An arginine juts from one helix of our target, an RNA-binding protein from Nitrososphaeria, with hydrophobic side chains beside it and a mix of charges across the rest of the site. Facing it is a 68-residue minibinder. All structures and outcomes here are computed rather than measured, and real binding may differ.

Target: MSYSVSFDNVQNSLDSFSNQMKQLETSREALIKETREVISLCSKSIILLHNNKIQEAETLLIDSSILIKKLKDYVICDLDRYLWPAEQEYVEAFILKEIVENKPILSSHEDLNVSLNSYVTGLLDCIGEIKRMIYDNLRKNNYDFSLSLFEIMQYIYDLIYPFAFYDNIVSGIRKKLDVSKRIMEDVRITMTEEYRRNVFLNKFKSISENSVSP

Starting binder: NDDDDDDQLDYSQQTKRERYVEFAEIFGASPEVIAAVRAVAENPDLSDEEVEKAFDAIMDQADEEASQ

A model of the two together, with the target as the first chain:
């Protein structure tokens, strides 16, 4: 009796393991490459939005959404986390576009087809881009639009703030909330000074019109 | 306005650039690669576009070395 133990079942399991490892490796490589492309497209879209090139930004975001959908077909096991950096950038870019377009309703995570974690962290990152847009509009004397942007920023923060409690589950949410709070405090100071400046200028203009001006 | 200089990182740039480090960590990069990515991400002298290009170069080189 040359062999008392069969390894056929062991070999079948190891063949299954080998096949799964090949699939995971192929999926991981595709995810690494294409996730970076999505991030690049979304970053370029954000730059275009700050330059009022909304249609060009939308084209890049359509391309981004197509790539994200394609990449979801590669997700097996726990590889969905490889999408999160791309989803977060996509949420940031897409929500910023909707804000610039003055949409009456902002998209949900379901509308964007992204994970809830990426949706929350992407919304918080959007606060930083809204700050830049506020300051650009203040330089252009667009105070009313700047105020509406600040109200949106405040509302995003207030809705997400209670979830700081979950920092041990959603890594980095407390840090992003702390950054967002600093941003809002800085913007509030600037908006208050701009309001006071406008009140002063209106009084000065009224006085100048009622008197003999040099 | 003194609060948003193109040559300095503000809070939103700092948070956004940390995404490159998070990406490297999620994809299992070596400590040396993560340190290189962090050095690029935290560099205030680089534009956001330059950071992206440097990040891509670091990750591409790391993939090539892993293939050998």
């Amino acid at each position: 009796m040359s062999y008392s133990v069969s390894f056929d079942n062991v070999q079948n399991s190891l063949d299954s393991f080998s096949n799964q490892m090949k699939q995971l490796e192929t999926s991981r490589e595709a995810l690494i490459k294409e996730t970076r492309e999505v991030i690049s497209l979304c970053s370029k879209s954000i730059i275009l939005l700050h330059n009022n090139k909304i249609q060009e930004a939308e084209t890049l975001l359509i391309d981004s959404s197509i790539l994200i959908k394609k990449l979801k077909d590669y997700v097996i096991c726990d590889l969905d986390r490889y999408l999160w950096p791309a989803e977060q950038e996509y949420v940031e870019a897409f929500i910023l576009k909707e804000i610039v377009e003055n949409k009456p309703i902002l998209s949900s995570h379901e509308d964007l087809n992204v994970s809830l974690n990426s949706y929350v962290t992407g919304l918080l990152d959007c606060i930083g881009e809204i700050k830049r847009m506020i300051y650009d509009n203040l330089r252009k004397n667009n105070y009313d639009f700047s105020l509406s942007l600040f109200e949106i920023m405040q509302y995003i923060y207030d809705l997400i703030y209670p979830f700081a409690f979950y920092d041990n589950i959603v890594s980095g949410i407390r840090k992003k909330l702390d950054v967002s709070k600093r941003i809002m405090e800085d913007v509030r100071i600037t908006m208050t000074e701009e309001y006071r400046r406008n009140v002063f200028l209106n009084k000065f203009k009224s006085i100048s019109e009622n008197s003999v001006s040099p | 306005n003194d609060d948003d200089d193109d040559d300095q990182l503000d809070y939103s740039q700092q948070t956004k650039r940390e995404r490159y480090v998070e990406f490297a960590e999620i994809f299992g990069a070596s400590p040396e690669v993560i340190a290189a990515v962090r050095a690029v991400a935290e560099n205030p002298d680089l534009s956001d576009e330059e950071v992206e290009k440097a990040f891509d170069a670091i990750m591409d080189q790391a993939d090539e070395e892993a293939s050998q």

That arginine is the target's Arg36, and the binder's first and third helices both reach it. Each variant is made from, and compared with, the best binder so far, which we call the parent.

Problem: Binder Glu18, in the first helix, forms a salt bridge with target Lys175. How does binding shift, if at all, with phenylalanine in its place?

Solution: It is predicted to stay about level. The ring only grazes Lys175, so this salt bridge seems dispensable.

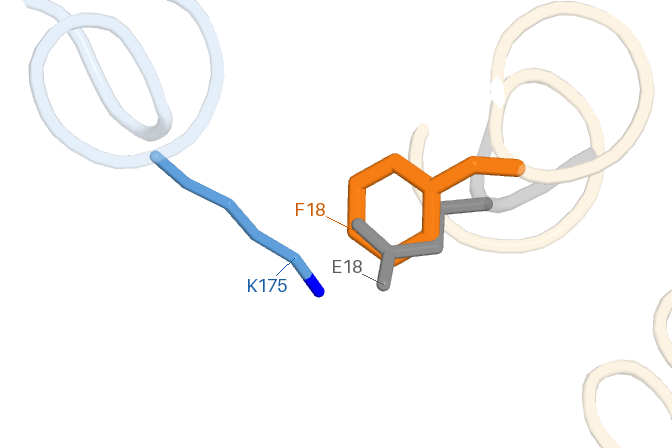
Phenylalanine (orange) in place of Glu18 (gray), with target Lys175 (blue). These views use one predicted model apiece and draw its polar contacts as dashes; a bond that most other predictions lack is treated as absent in the text.

Problem: Loop residue Asp10 brushes target Lys131, and first-helix Ser12 brushes target Gly128, Val179 and Ile183. Any binding benefit from asparagine in place of Asp10 and glutamine in place of Ser12?

Solution: No predicted benefit, no harm. Asn10 finds no lasting partner and Gln12 just reaches Lys131, so both remain peripheral.

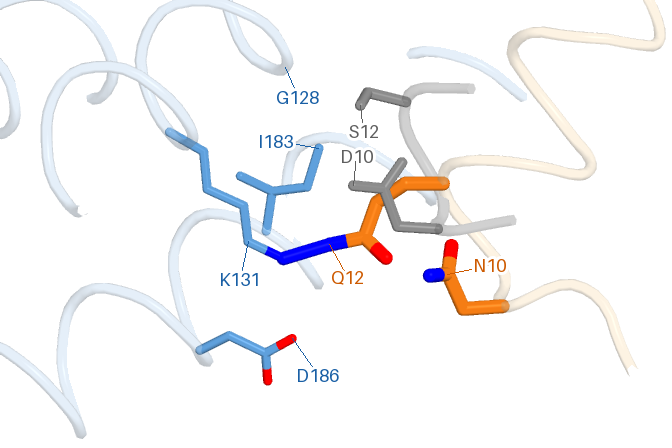
Asparagine and glutamine in place of Asp10 and Ser12, with target Gly128, Lys131 and Ile183.

Problem: In the first helix, Lys16 pairs with target Glu92 and Glu129. Phe27 rests against target Leu31, Ile32 and Tyr82 and makes a backbone hydrogen bond to Arg28. Are serine in place of Lys16 and arginine in place of Phe27 likely to hurt the interaction?

Solution: Yes, they are predicted to hurt it, and no reliable pose emerges. Removing salt bridges or putting charge into a hydrophobic patch could each be responsible.

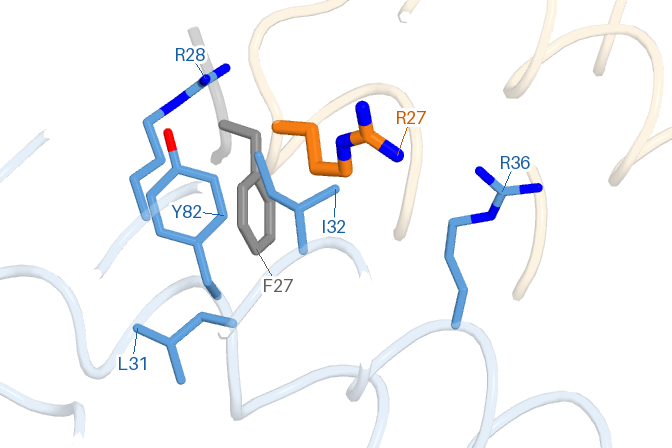
Arginine in place of Phe27, with target Arg28, Leu31, Ile32 and Tyr82.

Problem: Third-helix Asp60 forms a salt bridge with target Arg36, while Asp10 skims target Lys131. Would threonine in place of Asp60 and asparagine in place of Asp10 make the binder better?

Solution: Probably not; it looks worse, and its modelled placement is uncertain. Asn10 was tolerated earlier, so suspicion falls on Thr60, though neither is tested alone.

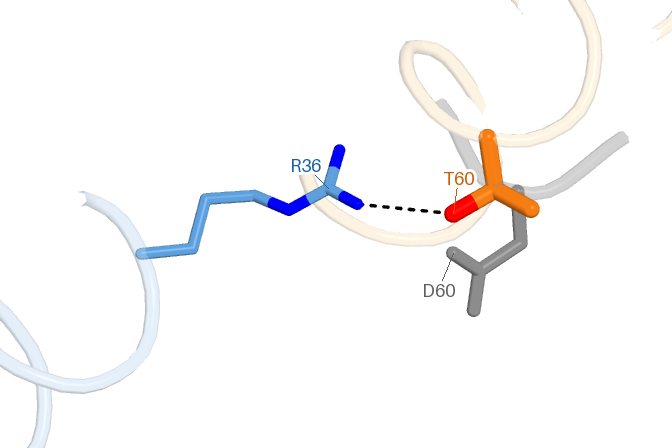
Threonine in place of Asp60, with target Arg36.

Problem: Return to Glu18 and its salt bridge with target Lys175. Does binding shift with tryptophan in its place?

Solution: Predicted binding hardly moves. Tryptophan lies against target Lys175 and Lys176, but that packing brings no evident advantage.

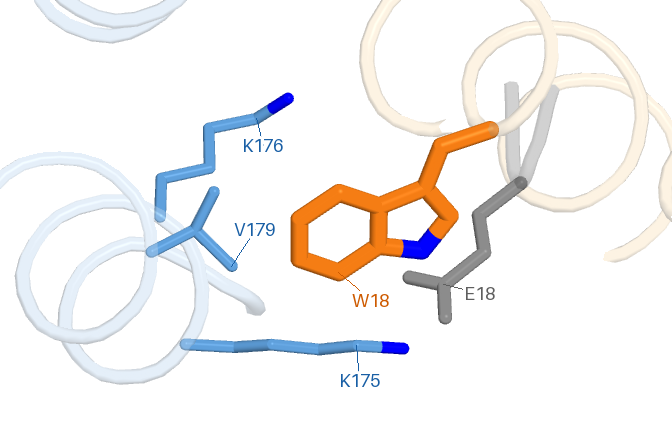
Tryptophan in place of Glu18, with target Lys175 and Lys176.

Problem: First-helix Tyr11 leans on target Arg182 and Ile183. Is anything gained from methionine in its place?

Solution: Neither gain nor loss is predicted. Methionine keeps both contacts, suggesting that the ring is optional. Elsewhere, binder Phe23 picks up target Ile32.

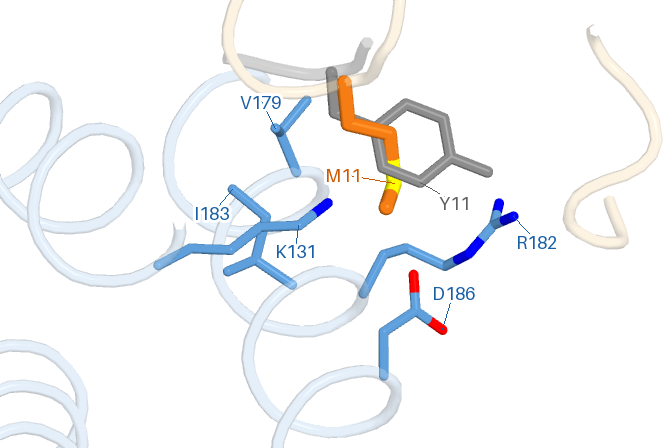
Methionine in place of Tyr11, with target Arg182 and Ile183.

Problem: Loop residue Asp3 has no persistent target contact. Could asparagine in its place hurt the interaction?

Solution: No, the modelled interaction stays about the same. Asn3 grazes target Arg182, and binder Asp56 loses its backbone hydrogen bond to Arg36 at no apparent cost.

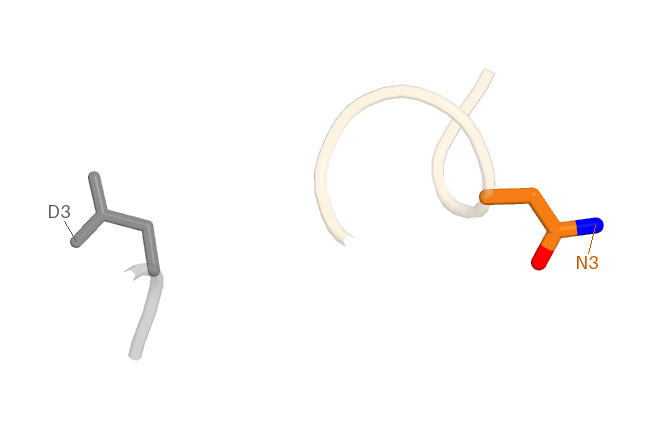
Asparagine in place of Asp3, with the old binder laid onto the new pose.

Problem: Third-helix Met59 lightly touches target Arg36, and Glu18 pairs with target Lys175. Would aspartate in place of Met59 and tryptophan in place of Glu18 improve the binder?

Solution: Probably not; the prediction is worse, with no dependable pose. Trp18 alone was neutral, which points to Asp59. Perhaps this position needs nonpolar bulk, even beside a positive charge.

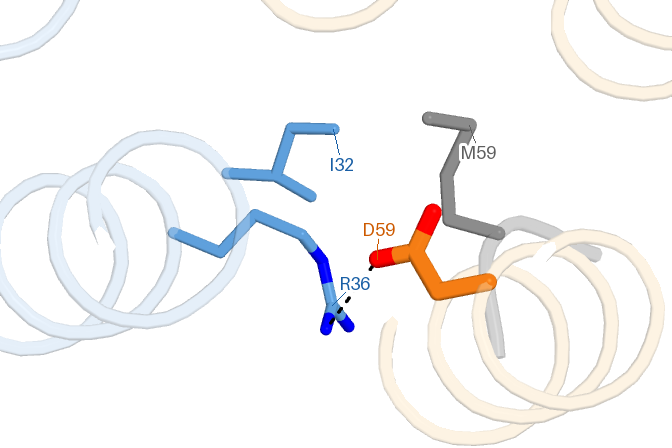
Aspartate in place of Met59, with target Ile32 and Arg36.

Problem: First-helix Ile26 sits against target Tyr82 and Pro85, while terminal Asn1 has no regular partner. How does binding respond to leucine in place of Ile26 and tryptophan in place of Asn1?

Solution: No real shift is predicted. Leucine keeps both contacts and adds target Arg81, apparently doing much the same job, while Trp1 stays unengaged. The starting binder is still the parent.

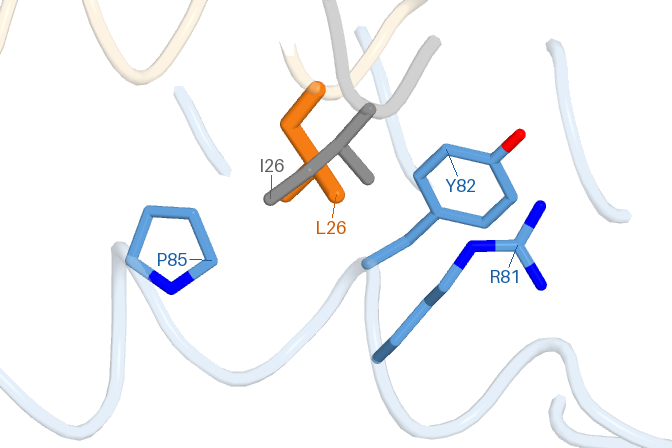
Leucine in place of Ile26, with target Arg81, Tyr82 and Pro85.

Problem: First-helix Phe23 nestles among target Thr35, Arg36, Ile39 and Pro85. Any benefit from tyrosine in its place?

Solution: Yes, a large predicted benefit, and this variant becomes the parent. Tyrosine packs against target Ile39, Pro85 and Glu89 and hydrogen-bonds to Gln88 and Glu89. Its hydroxyl probably satisfies the polar edge of the patch while the ring preserves hydrophobic contact. The pose also shifts: binder Thr15 meets target Val179, binder Phe27 gains target Arg36 and Pro85, and binder Tyr11 leaves target Ile183.

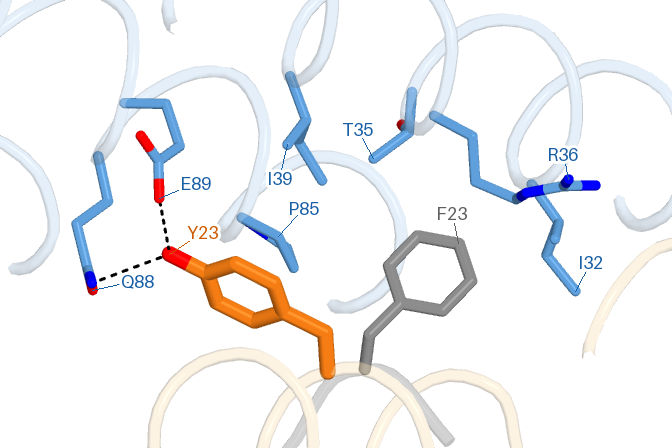
Tyrosine in place of Phe23, with target Ile39, Pro85, Gln88 and Glu89.

Problem: In the third helix, Glu52 now touches target Ser40 and hydrogen-bonds to Ser43. Asp56 holds target Arg36 by a salt bridge and a backbone hydrogen bond. Are leucine in place of Glu52 and asparagine in place of Asp56 likely to hurt?

Solution: No, they are predicted to help, and both pass into the parent. Leu52 rests on Ser40, while Asn56 keeps the backbone bond and hydrogen-bonds to Arg36 and Ser40. Neutral side chains may suit this serine-bearing surface better than acids, though we cannot divide the credit.

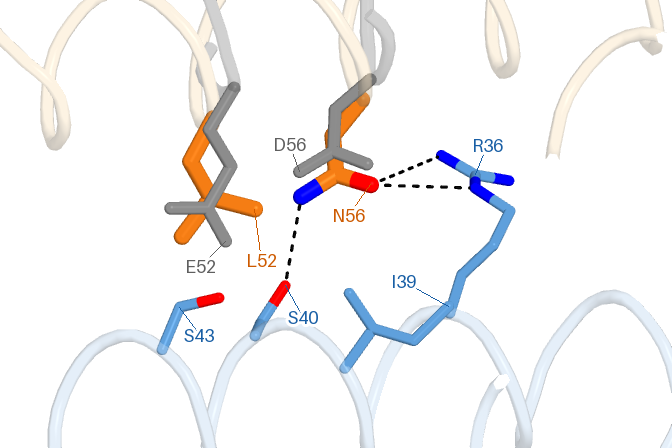
Leucine and asparagine in place of Glu52 and Asp56, with target Arg36, Ser40 and Ser43.

Problem: Binder Phe27 now lies against target Ile32, Thr35 and Arg36, keeping its backbone bond to Arg28. Would histidine in its place make the binder better?

Solution: Probably not; it looks far worse in the prediction. Histidine retains the backbone bond, touches target Ile32 and Tyr82, and hydrogen-bonds to Thr35. Despite some new contacts elsewhere, binder Tyr11 and Thr15 lose target Val179, and binder Tyr23 loses target Pro85. A smaller, more polar ring probably seats the helix less well.

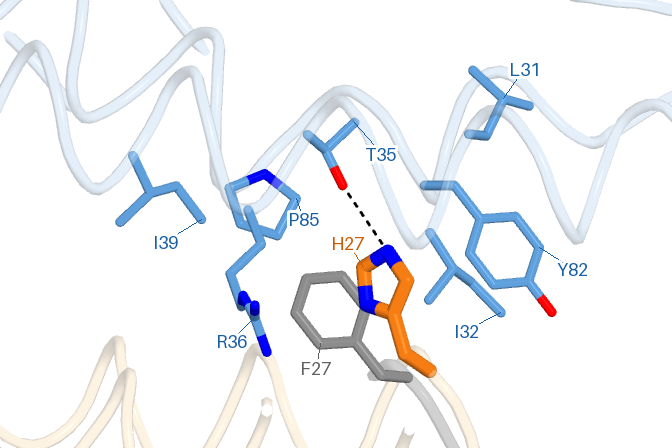
Histidine in place of Phe27, with target Ile32, Thr35 and Tyr82.

Problem: Ser67, at the end of the third helix, makes no sustained target contact. Does binding shift with alanine in its place?

Solution: No shift is predicted, presumably because alanine also stays clear of the target.

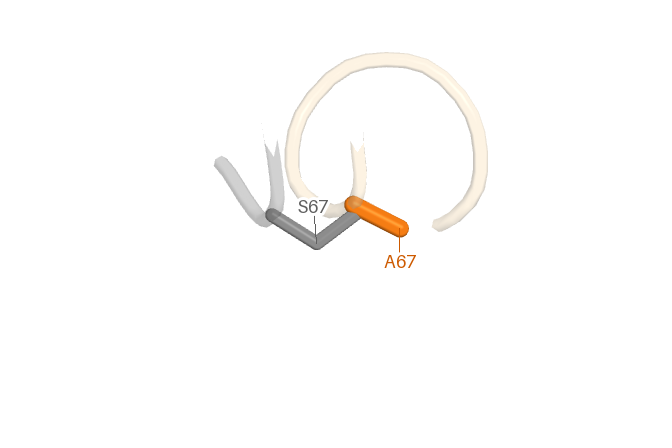
Alanine in place of Ser67, with no target residue near enough to draw.

Problem: Ser12 skims target Gly128, Lys131 and Ile183, while Phe27 covers target Ile32, Thr35 and Arg36. Any benefit from leucine in place of Ser12 and valine in place of Phe27?

Solution: None; the pair is a large predicted liability. Leu12 meets Gly128, and Val27 keeps the backbone bond to target Arg28 but packs only against Ile32. The pose shifts, and binder Tyr23 gives up its hydrogen bonds to target Gln88 and Glu89 for one to the Ile32 backbone. Valine is plausibly too small, in keeping with the histidine result, although Leu12 may contribute.

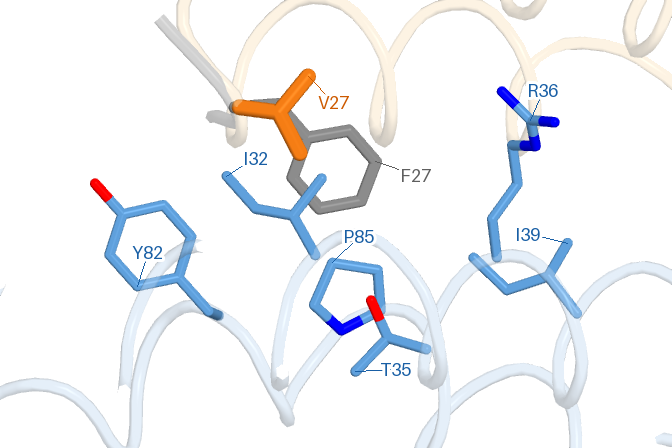
Valine in place of Phe27, with target Ile32, Thr35 and Arg36.

Problem: Binder Met59 now presses against target Arg36. Is tyrosine in its place likely to hurt the interaction?

Solution: No, it is expected to help, and it joins the parent. Tyrosine also lies against Arg36, and a broad ring may suit arginine's flat charged group. Binder Tyr20 and Asp48 gain packing with target Ile39 and Ile47, respectively. Yet binder Asn56 and Asp60 lose their bonds to Arg36, and binder Arg19 nears the like charge of target Lys176, so the contacts explain the gain only partly.

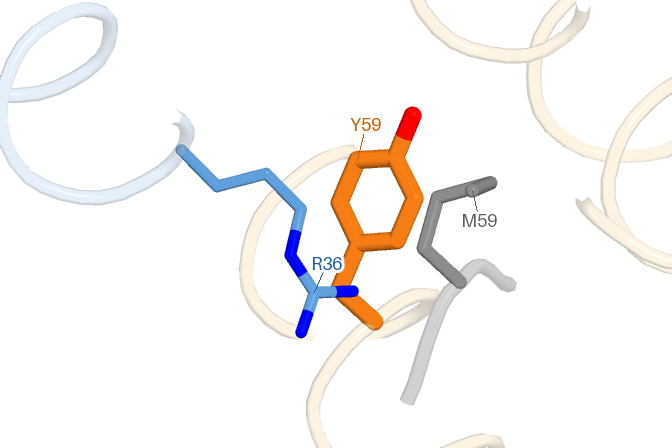
Tyrosine in place of Met59, with target Arg36.

Problem: Tyr11 now rests on target Val179 and Arg182, while loop residue Asp7 has no stable partner. Would leucine in place of Tyr11 and glycine in place of Asp7 make a better binder?

Solution: Probably not; predicted binding looks unchanged, so the parent stands. Leucine keeps both contacts and adds target Ile183, Gly7 stays free, and binder Lys16 loses packing against target Glu129. Position 11 again seems to accept different hydrophobic shapes.

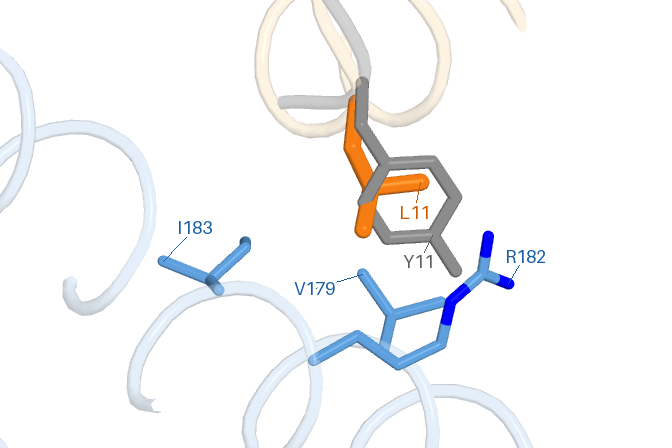
Leucine in place of Tyr11, with target Val179, Arg182 and Ile183.

The best design overall carries the mutations to Tyr23, Leu52, Asn56 and Tyr59. It is predicted to bind far better than the starting binder, with a confidently modelled interface.

Final binder: NDDDDDDQLDYSQQTKRERYVEYAEIFGASPEVIAAVRAVAENPDLSDEEVLKAFNAIYDQADEEASQ

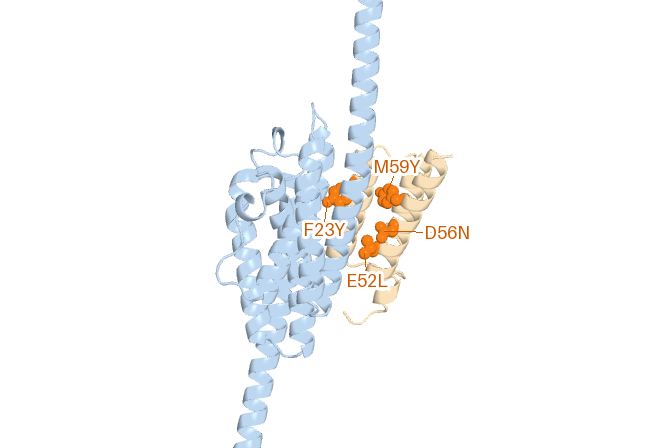
The final complex, with the target pale blue, the binder pale orange and the mutated side chains as orange spheres.

So what does this target want? On the binder's first helix, the predictions favor tyrosine at 23, reaching target Gln88 and Glu89, and phenylalanine at 27, covering the patch around target Ile32. Binder Lys16 and Arg19 supply salt bridges to the target's acids, though neither is tested alone. On the third helix, they favor leucine at 52 together with asparagine at 56 near target Ser40, and tyrosine at 59 against target Arg36, which now pairs with binder Asp63.

Binder positions 11, 18 and 26 and the chain ends tolerate the mutations tried. The predictions argue against a smaller or more polar residue at 27 and, less certainly, against aspartate at 59 or threonine at 60.